Side-chain swaps in a minibinder against a Flavobacteriaceae heavy-metal-associated domain-containing protein

The target was a heavy-metal-associated domain-containing protein from Flavobacteriaceae, or possibly one domain of it.

Target sequence: MSFLSENVIPGNYGKKFTTDAKHPDEFKQIEENLMKLDGVKDVMFENGSKPTVFVIHTNKVVTVKAIEDKVKELELHAVPTGPFFPLA

Starting binder sequence: SSPRHQRMFQELMRRMAPYAGTPEGRQYMRNFMDRYGTALRMARTMSREDAHSLMDAFLKSSQQNMREFEPYMREVMAARRAQQ

A model of the two together, with the target as the first chain:
């Protein structure tokens, strides 16, 4: 799809998000909740990032909206802040 | 907030406008506006420096996505005209 980085992340891709989460327990909650989505392989928080950045790796197609909604369930927010990129 | 970010936002809106007559274009614009509003809400909880970094990264990501969106929308609009 020609606009994948905003709406859909292909399988075997990575995508960066920025979140208003600030505390390690919030990072853990985000990771656990996102891992429930079919197609999310890994969630990795960038150490020392300010504002907080996490990267998602996929093994199936995942929508950006599904990721945003899972973060919202925790009363937190995330927006996409970088291009998607293929994994090796 | 910054003049550069306001220009980036305005340019994105200008580039989306030709597609507003289609459901796909309206959905793209709605998604962008929802995310822009979310980014602004997030920014209110941040230092001025962090808020600037967030908005800069978000708008740059949006510009990159627009370069992929436009060719797709041209195909969608061509297909819709052929169906009329």
């Amino acid at each position: 799809m020609s606009f994948l980085s905003e709406n859909v992340i292909p399988g075997n891709y990575g995508k960066k998000f920025t979140t208003d989460a600030k505390h390690p327990d919030e990072f853990k909650q985000i990771e656990e909740n996102l891992m429930k989505l079919d197609g999310v392989k890994d969630v990795m928080f960038e150490n020392g990032s300010k504002p907080t950045v996490f990267v998602i790796h996929t093994n199936k197609v995942v929508t950006v909206k599904a990721i945003e909604d899972k973060v919202k369930e925790l009363e937190l927010h995330a927006v996409p802040t970088g291009p998607f990129f293929p994994l090796a | 907030s910054s003049p550069r970010h306001q220009r980036m936002f305005q340019e994105l809106m200008r580039r989306m406008a030709p597609y507003a007559g289609t459901p796909e274009g309206r959905q793209y614009m709605r998604n962008f506006m929802d995310r822009y509003g979310t980014a602004l809400r997030m920014a209110r909880t941040m230092s001025r420096e962090d808020a600037h970094s967030l908005m800069d990264a978000f708008l740059k990501s949006s510009q990159q996505n627009m370069r992929e969106f436009e060719p797709y929308m041209r195909e969608v609009m061509a297909a819709r005209r052929a169906q009329q």

All structures and binding outcomes below were computed, and none was measured.

Round 1 introduced A39V+E68Y into the starting binder, which served as the first parent (the best design so far), and the variant ranked lower. In the binder's second helix, Val39 touched target Val79 as alanine had. In the third, Tyr68 lay against target Phe84, which glutamate had only grazed. Binder Met42 lost contact with target Ala78, so the extra bulk at 39 may have disturbed its neighbour.

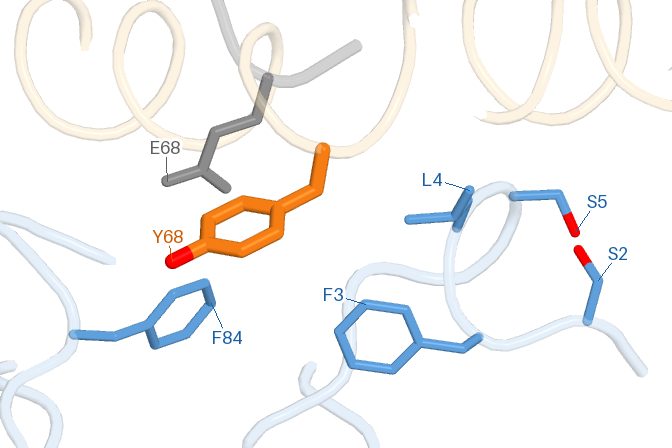
E68Y near target Leu4 and Phe84, with the old side chain in gray, the new one in orange and target residues in blue. These views use one predicted model apiece and draw its polar contacts as dashes; only those that persist from model to model count as bonds in the text.

In round 2, A39F+S61D was predicted to bind far more weakly, and the complex could not be modelled reliably. Binder Ala39 had faced target Val79, while Ser61, in the third helix, had touched target Thr81 and Gly82 and hydrogen-bonded to the Gly82 backbone. A large ring could have crowded the first site, and aspartate is a poor partner for a backbone carbonyl, but either swap might have been responsible.

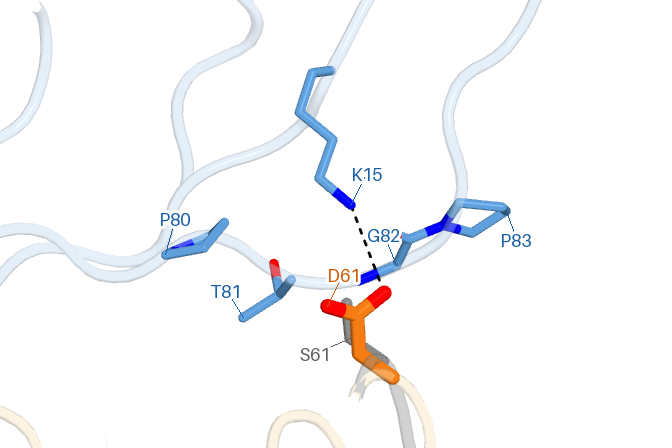
S61D beside target Thr81, Gly82 and Pro83.

D50E+P71A, in round 3, came out ahead in the prediction and became the parent. Binder Glu50 met target Lys50 and Pro51 just as aspartate had, and position 71 made no lasting target contact before or after. The contacts therefore did not explain the gain. A longer acid might sit better beside the lysine, or removing proline might have steadied the third helix.

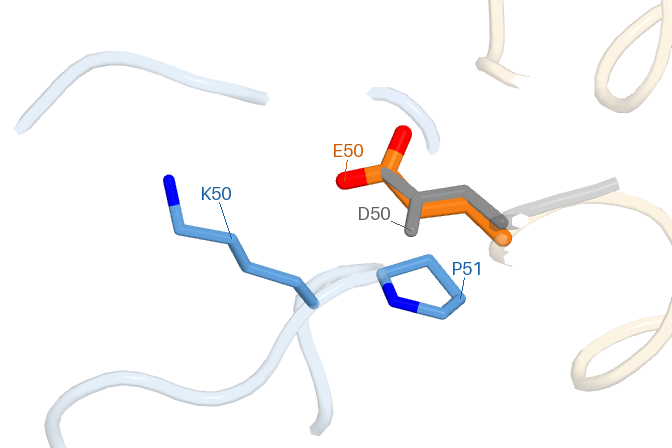
D50E beside target Lys50 and Pro51.

Round 4 tested R35K+M42W+E68I, a much poorer predicted binder with no dependable placement on the target. In the parent, binder Arg35 had formed a salt bridge with target Glu68 and touched Asn7, Val64 and Pro80. Binder Met42 had nestled among target Thr18, Thr19, Asp20, His77, Ala78 and Val79, whereas the binder's own Glu68 was peripheral. A rigid indole may not have fitted where flexible methionine did.

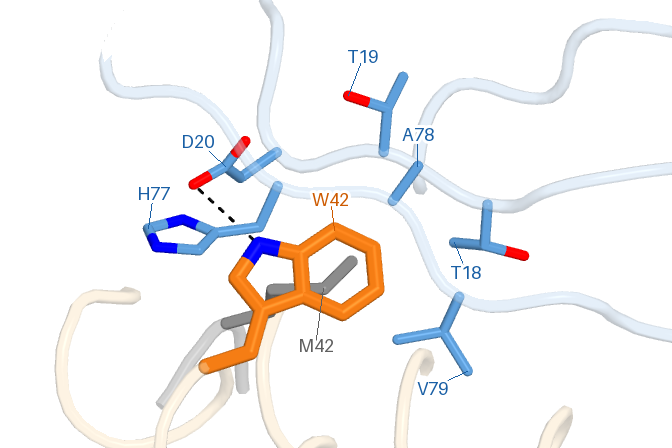
M42W among target Thr18, Asp20, His77 and Val79.

The round 5 variant, E50M+E68K+Y72M, was inferior by the score. Binder Met50 still touched target Lys50 and Pro51, Lys68 rested against target Phe84, and position 72 moved from target Ser2 to Phe3 and Leu4. Binder Gln64 also gained a hydrogen bond to the target Phe84 backbone. These additions brought no net benefit, perhaps because the negative charge beside target Lys50 was gone.

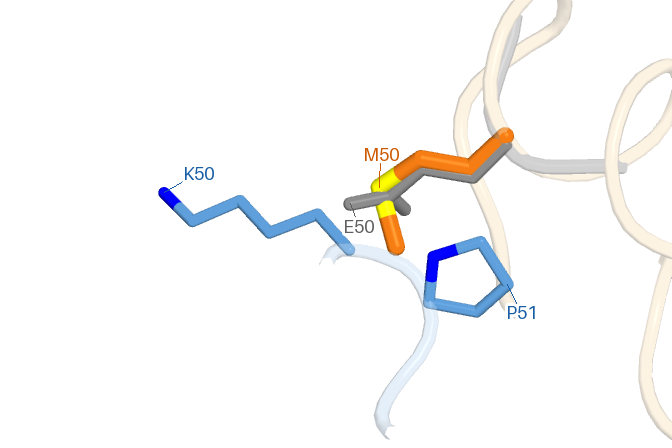
E50M next to target Lys50 and Pro51.

With N31Q+E50F+A57V in round 6, the design ranked far lower. Binder Gln31, in the second helix, gained a hydrogen bond to target Asn7. Phe50 kept the contacts with target Lys50 and Pro51, and Val57 stayed on target Thr81, but binder Ala39 lost target Val79. The contacts hardly accounted for so large a drop, although the missing acid at 50 and valine's low helix propensity could have contributed.

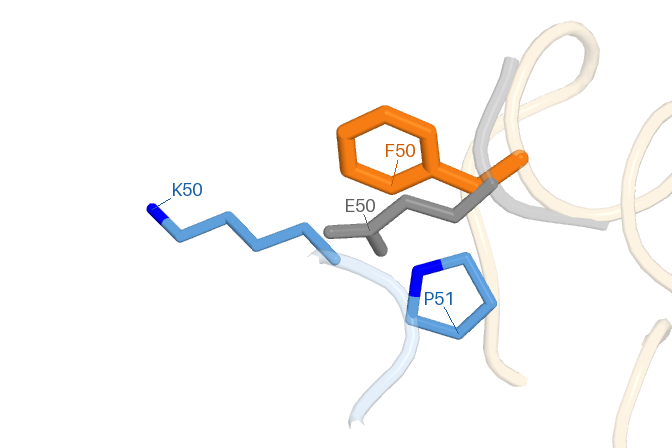
E50F alongside target Lys50 and Pro51.

Round 7, M42A+N65D+E68R, came out behind in the prediction. Of the broad target patch that binder Met42 had covered, alanine reached only Asp20. Asp65 gave up faint contacts with target Leu4 and Asn7, and Arg68 leaned on target Phe84. Binder Leu54 gained target Val79, but this probably could not make up for the surface that methionine had buried.

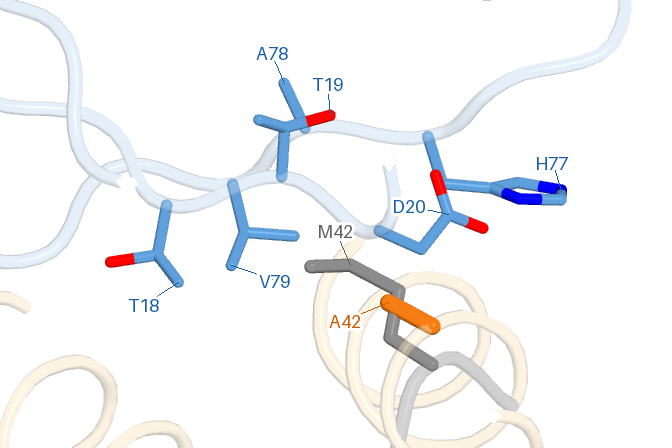
M42A facing target Thr18, Asp20, His77 and Val79.

In round 8, Y28D+R35L+A57G ranked about level with the parent, which was retained. Binder Leu35 gave up the salt bridge to target Glu68 but still touched that residue, Val64 and Pro80. Asp28 replaced a glancing contact with hydrogen bonds to target Ser2 and the Phe3 backbone, though it sat near the like charge of Glu6. Gly57 left target Thr81 and made a backbone-to-backbone hydrogen bond with Gly82. Gains and losses may have cancelled, and the salt bridge appeared dispensable in this combination.

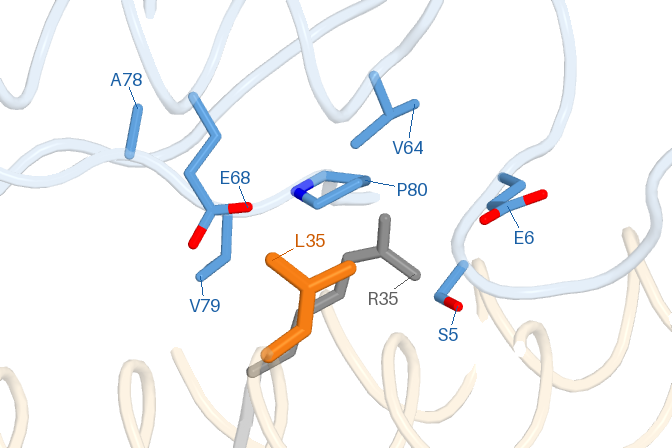
R35L near target Val64, Glu68 and Pro80.

Y28A+A39P+E68Q made round 9 a far poorer predicted binder. Binder Ala28 only brushed target Glu6, while Gln68 gained a hydrogen bond to the target Asn7 backbone. Pro39 nearly lost target Val79, and binder Met42 lost Ala78. Proline cannot donate a backbone hydrogen bond, so it plausibly distorted the helix that carried Met42.

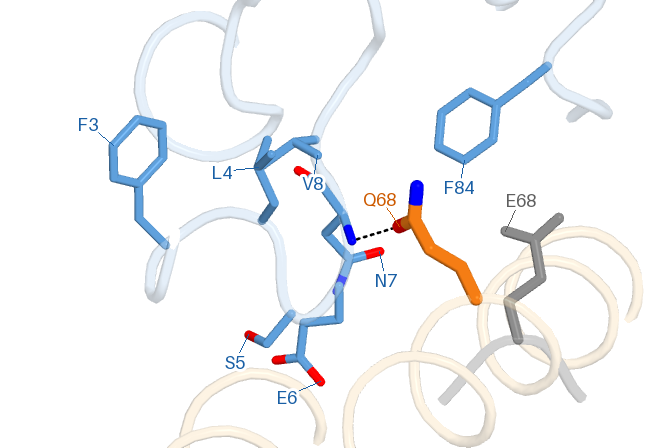
E68Q near target Leu4, Asn7 and Phe84.

Round 10 combined L54E+Q64A+F69Y and was greatly inferior by the score, with the binding mode left uncertain. In the parent's third helix, Leu54 had lain against target Thr18, Gln64 had touched target Pro83, and Phe69 had skimmed target Leu4. Placing a charge where leucine had covered a target strand seemed the likeliest cost, though it was not tested alone.

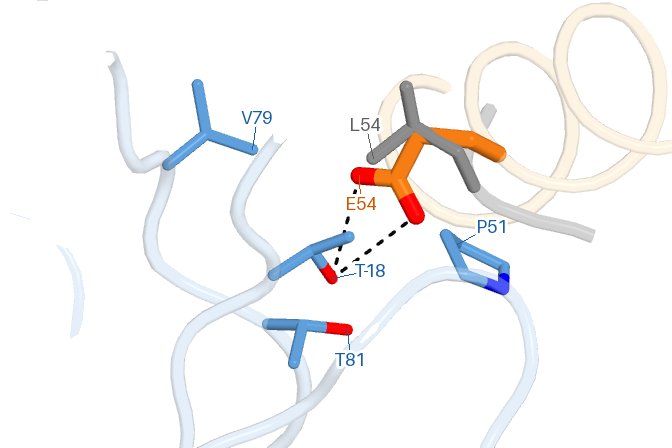
L54E near target Thr18, Pro51 and Val79.

For R41K+M42E in round 11, predicted binding was much weaker and no trustworthy complex emerged. Binder Arg41 had rested on target His77, and lysine at least preserved its charge. The swap at 42 was more drastic, since it would put a carboxylate into a partly nonpolar site next to target Asp20, risking both desolvation and repulsion.

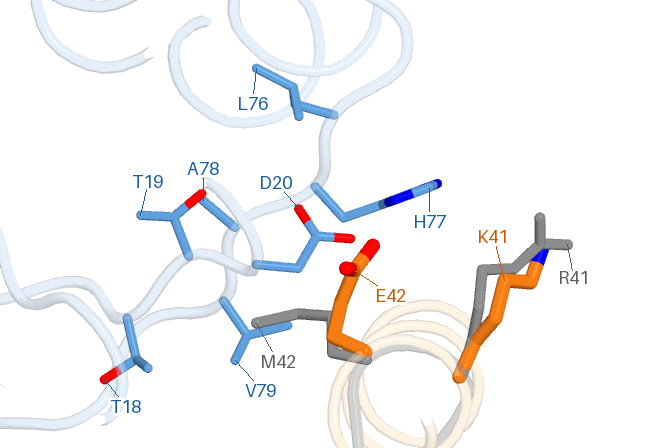
M42E and R41K laid onto the parent's pose, by target Asp20, His77 and Val79.

Round 12 brought A39V+M46R+Y72M, which fell far behind in the prediction. In the binder's loop between the second and third helices, Met46 had touched target Asp20 and Pro51. Arginine hydrogen-bonded to the Asp20 backbone but left Pro51 and approached the positive target Lys22, a possible source of repulsion. Met72 shifted from target Ser2 to Leu4. Val39 kept target Val79 and, as in round 1, binder Met42 lost Ala78. Binder Arg35 gained a salt bridge to target Glu6 but no longer lay against target Glu68.

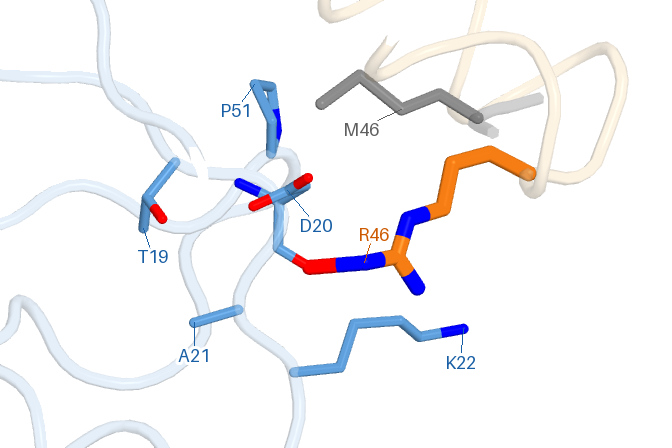
M46R beside target Asp20, Lys22 and Pro51.

In round 13, M42N+S61Q+Y72N ranked far lower, and the model could not settle on a complex. The swaps altered the binder's broad contact at 42, its hydrogen bond from 61 to target Gly82 and its contact from 72 to target Ser2. Asparagine was probably too short and polar to replace methionine, and glutamine may have been too long for the serine site.

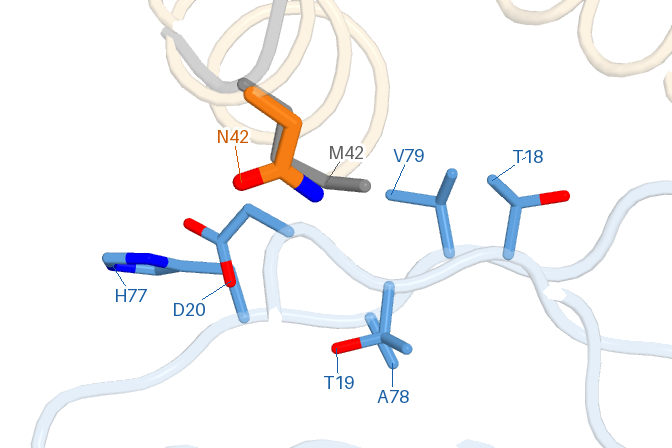
M42N laid onto the parent's pose, among target Thr18, Asp20, His77 and Val79.

T38W+E50Q+S53F, in round 14, was predicted to bind far more weakly. Binder Thr38 had touched target His77 and Val79, but tryptophan kept only His77. Gln50 retained only target Lys50, and Phe53 lost serine's faint contact with Pro51. Further along the second helix, binder Arg41 lost target His77 and Thr45 lost its backbone hydrogen bond to Lys22, suggesting that the indole had pushed the helix away.

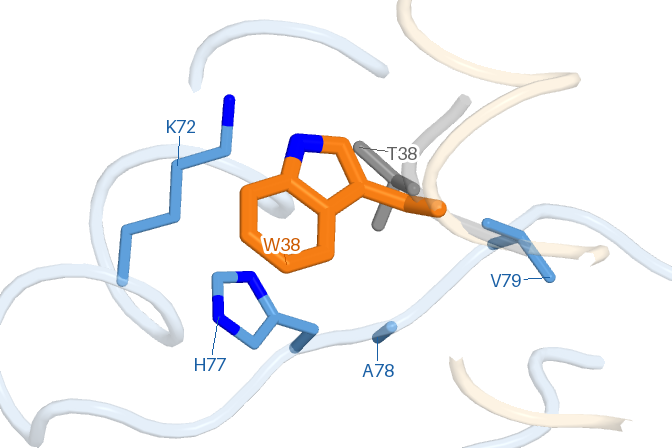
T38W near target His77 and Val79.

Round 15 applied Y28H+A57M+Q64E, which was superior by the score and became the parent, with D50E+P71A still in place. Binder Tyr28 had only grazed target Leu4, whereas histidine touched and hydrogen-bonded to Glu6. Met57 kept target Thr81 and extended to Pro51, and Glu64 stayed on target Pro83. Binder Tyr72 gained target Leu4, while Ala39 lost Val79, Glu50 lost Pro51 and Arg35 lay less closely against target Glu68. A donor for the acidic Glu6 and a longer nonpolar chain at 57 were both plausible benefits, but neither was isolated.

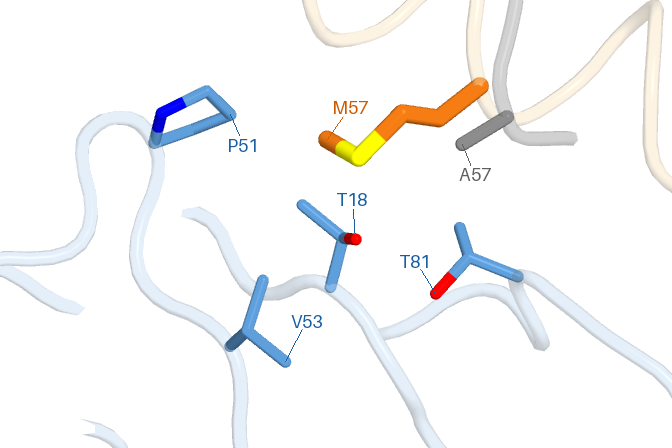
A57M near target Pro51 and Thr81.

The round 16 swaps, E50G+L54F+E68D, left the design far behind in the prediction. Binder Gly50 lost target Lys50. In this parent, binder Glu68 had touched target Leu4 and hydrogen-bonded to the Ser5 side chain and backbone, but the shorter aspartate merely brushed Phe84. Phe54 added target Val79 and Thr81 to its Thr18 contact, yet binder Arg41 lost His77 and Met42 lost Ala78. The ring may have gained its contacts at the second helix's expense.

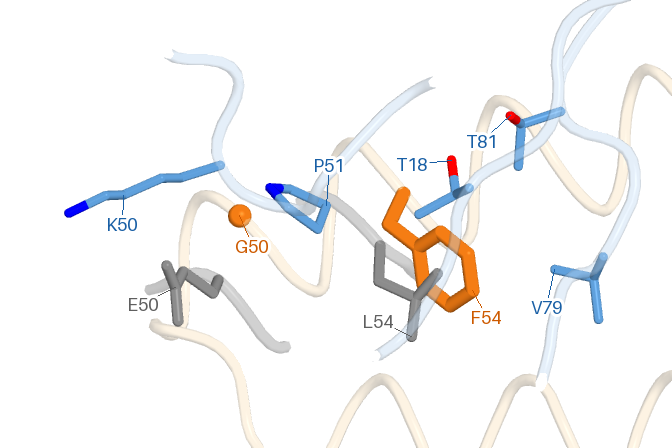
L54F and E50G near target Thr18, Lys50, Pro51 and Val79.

H28D+M57Y gave a poorer predicted binder in round 17. Binder Asp28 lost histidine's hydrogen bond to target Glu6 and only grazed Met1, while Tyr57 kept target Thr81 but not Pro51. Binder Asn31 lost a hydrogen bond to target Asn7, and Arg35 traded its bond to the Glu6 backbone for a salt bridge with that residue. Both new contacts made by the round 15 side chains were thus gone, consistent with at least one having mattered.

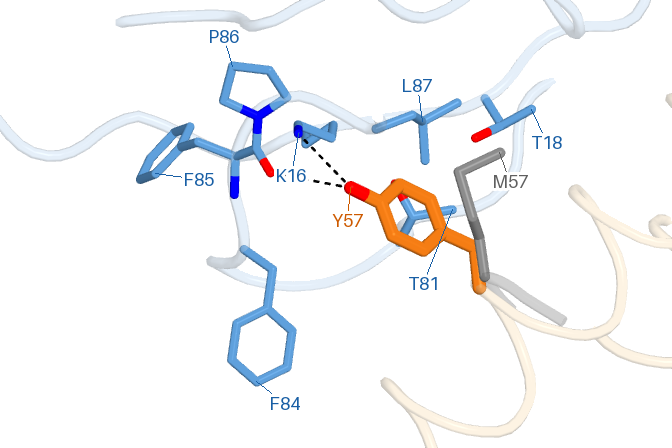
M57Y near target Thr18, Thr81 and Phe84.

In round 18, M42L+L54E+E68T was far inferior by the score and yielded no reliable arrangement of the chains. Branched leucine might not have filled the site of binder Met42, and threonine was probably too short to reach target Ser5 as glutamate had. However, L54E again put a charge by target Thr18, so leucine at 42 could not be judged separately.

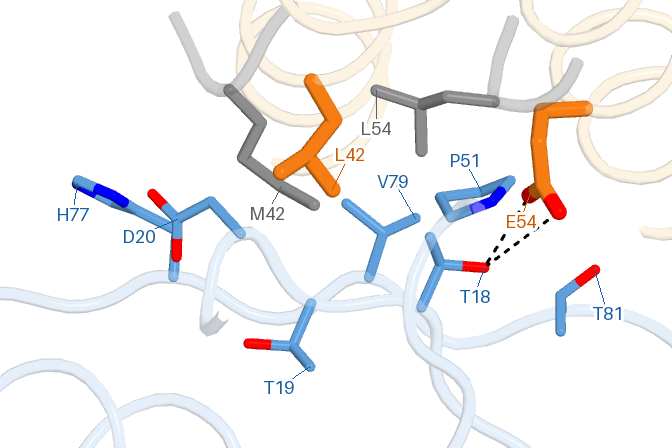
M42L and L54E near target Thr18, Asp20, His77 and Val79.

Round 19 paired M42T+L54F and ranked much lower. Binder Thr42, like alanine earlier, reached only target Asp20. Phe54 touched target Thr18, Pro51 and Val79, but binder Arg41 again lost His77. A larger residue on the third helix apparently could not replace what methionine had supplied from the second.

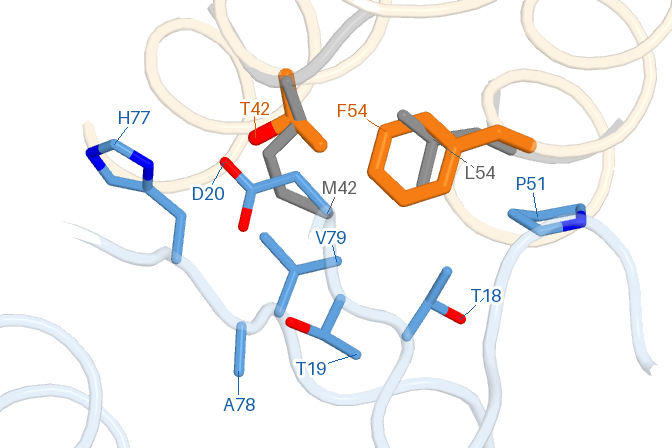
M42T and L54F near target Thr18, Asp20, Pro51 and Val79.

The best design overall came from round 15 and carried Y28H+D50E+A57M+Q64E+P71A. It was predicted to bind far more tightly than the starting binder, with a confidently modelled interface.

Final binder sequence: SSPRHQRMFQELMRRMAPYAGTPEGRQHMRNFMDRYGTALRMARTMSREEAHSLMDMFLKSSQENMREFEAYMREVMAARRAQQ

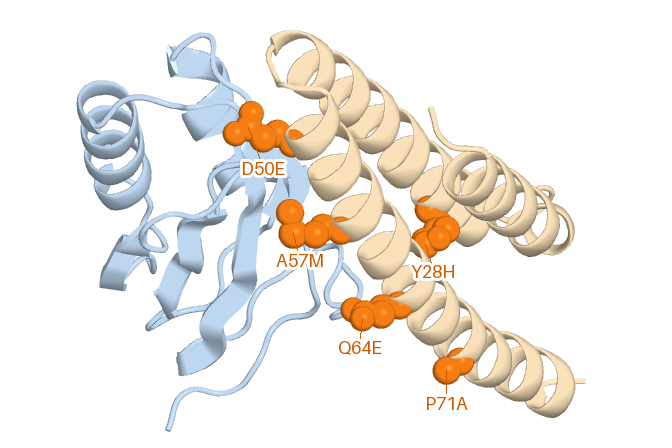
The final complex, with the target in pale blue, the binder in pale orange and side chains that differ from the start as orange spheres.

Taken together, the predictions favored a binder that covered the target strands around Thr18 and Val79 with well-fitted nonpolar side chains. Binder Met42 made the broadest contact, and every variant replacing it ranked lower, although each carried other swaps. It was supported by Leu54 on target Thr18, Phe58 on Val79, and Met46 and Met57 on Pro51. Small residues were favored at binder positions 38, 39 and 61, with serine at 61 bonding to the target Gly82 backbone.

Around this core, the predictions favored polar partners: binder His28 for target Glu6, Asn31 for Asn7, a long acid at 50 beside Lys50, and binder Glu68 for Ser5. Binder Arg35 bridged to target Glu68, though leucine was tolerated there in one combination. The changes to avoid, on this grouped evidence, were any replacement of Met42, a charge or ring at 54, added bulk at 38, 39 or 61, proline at 39, and a positive charge near target Lys22.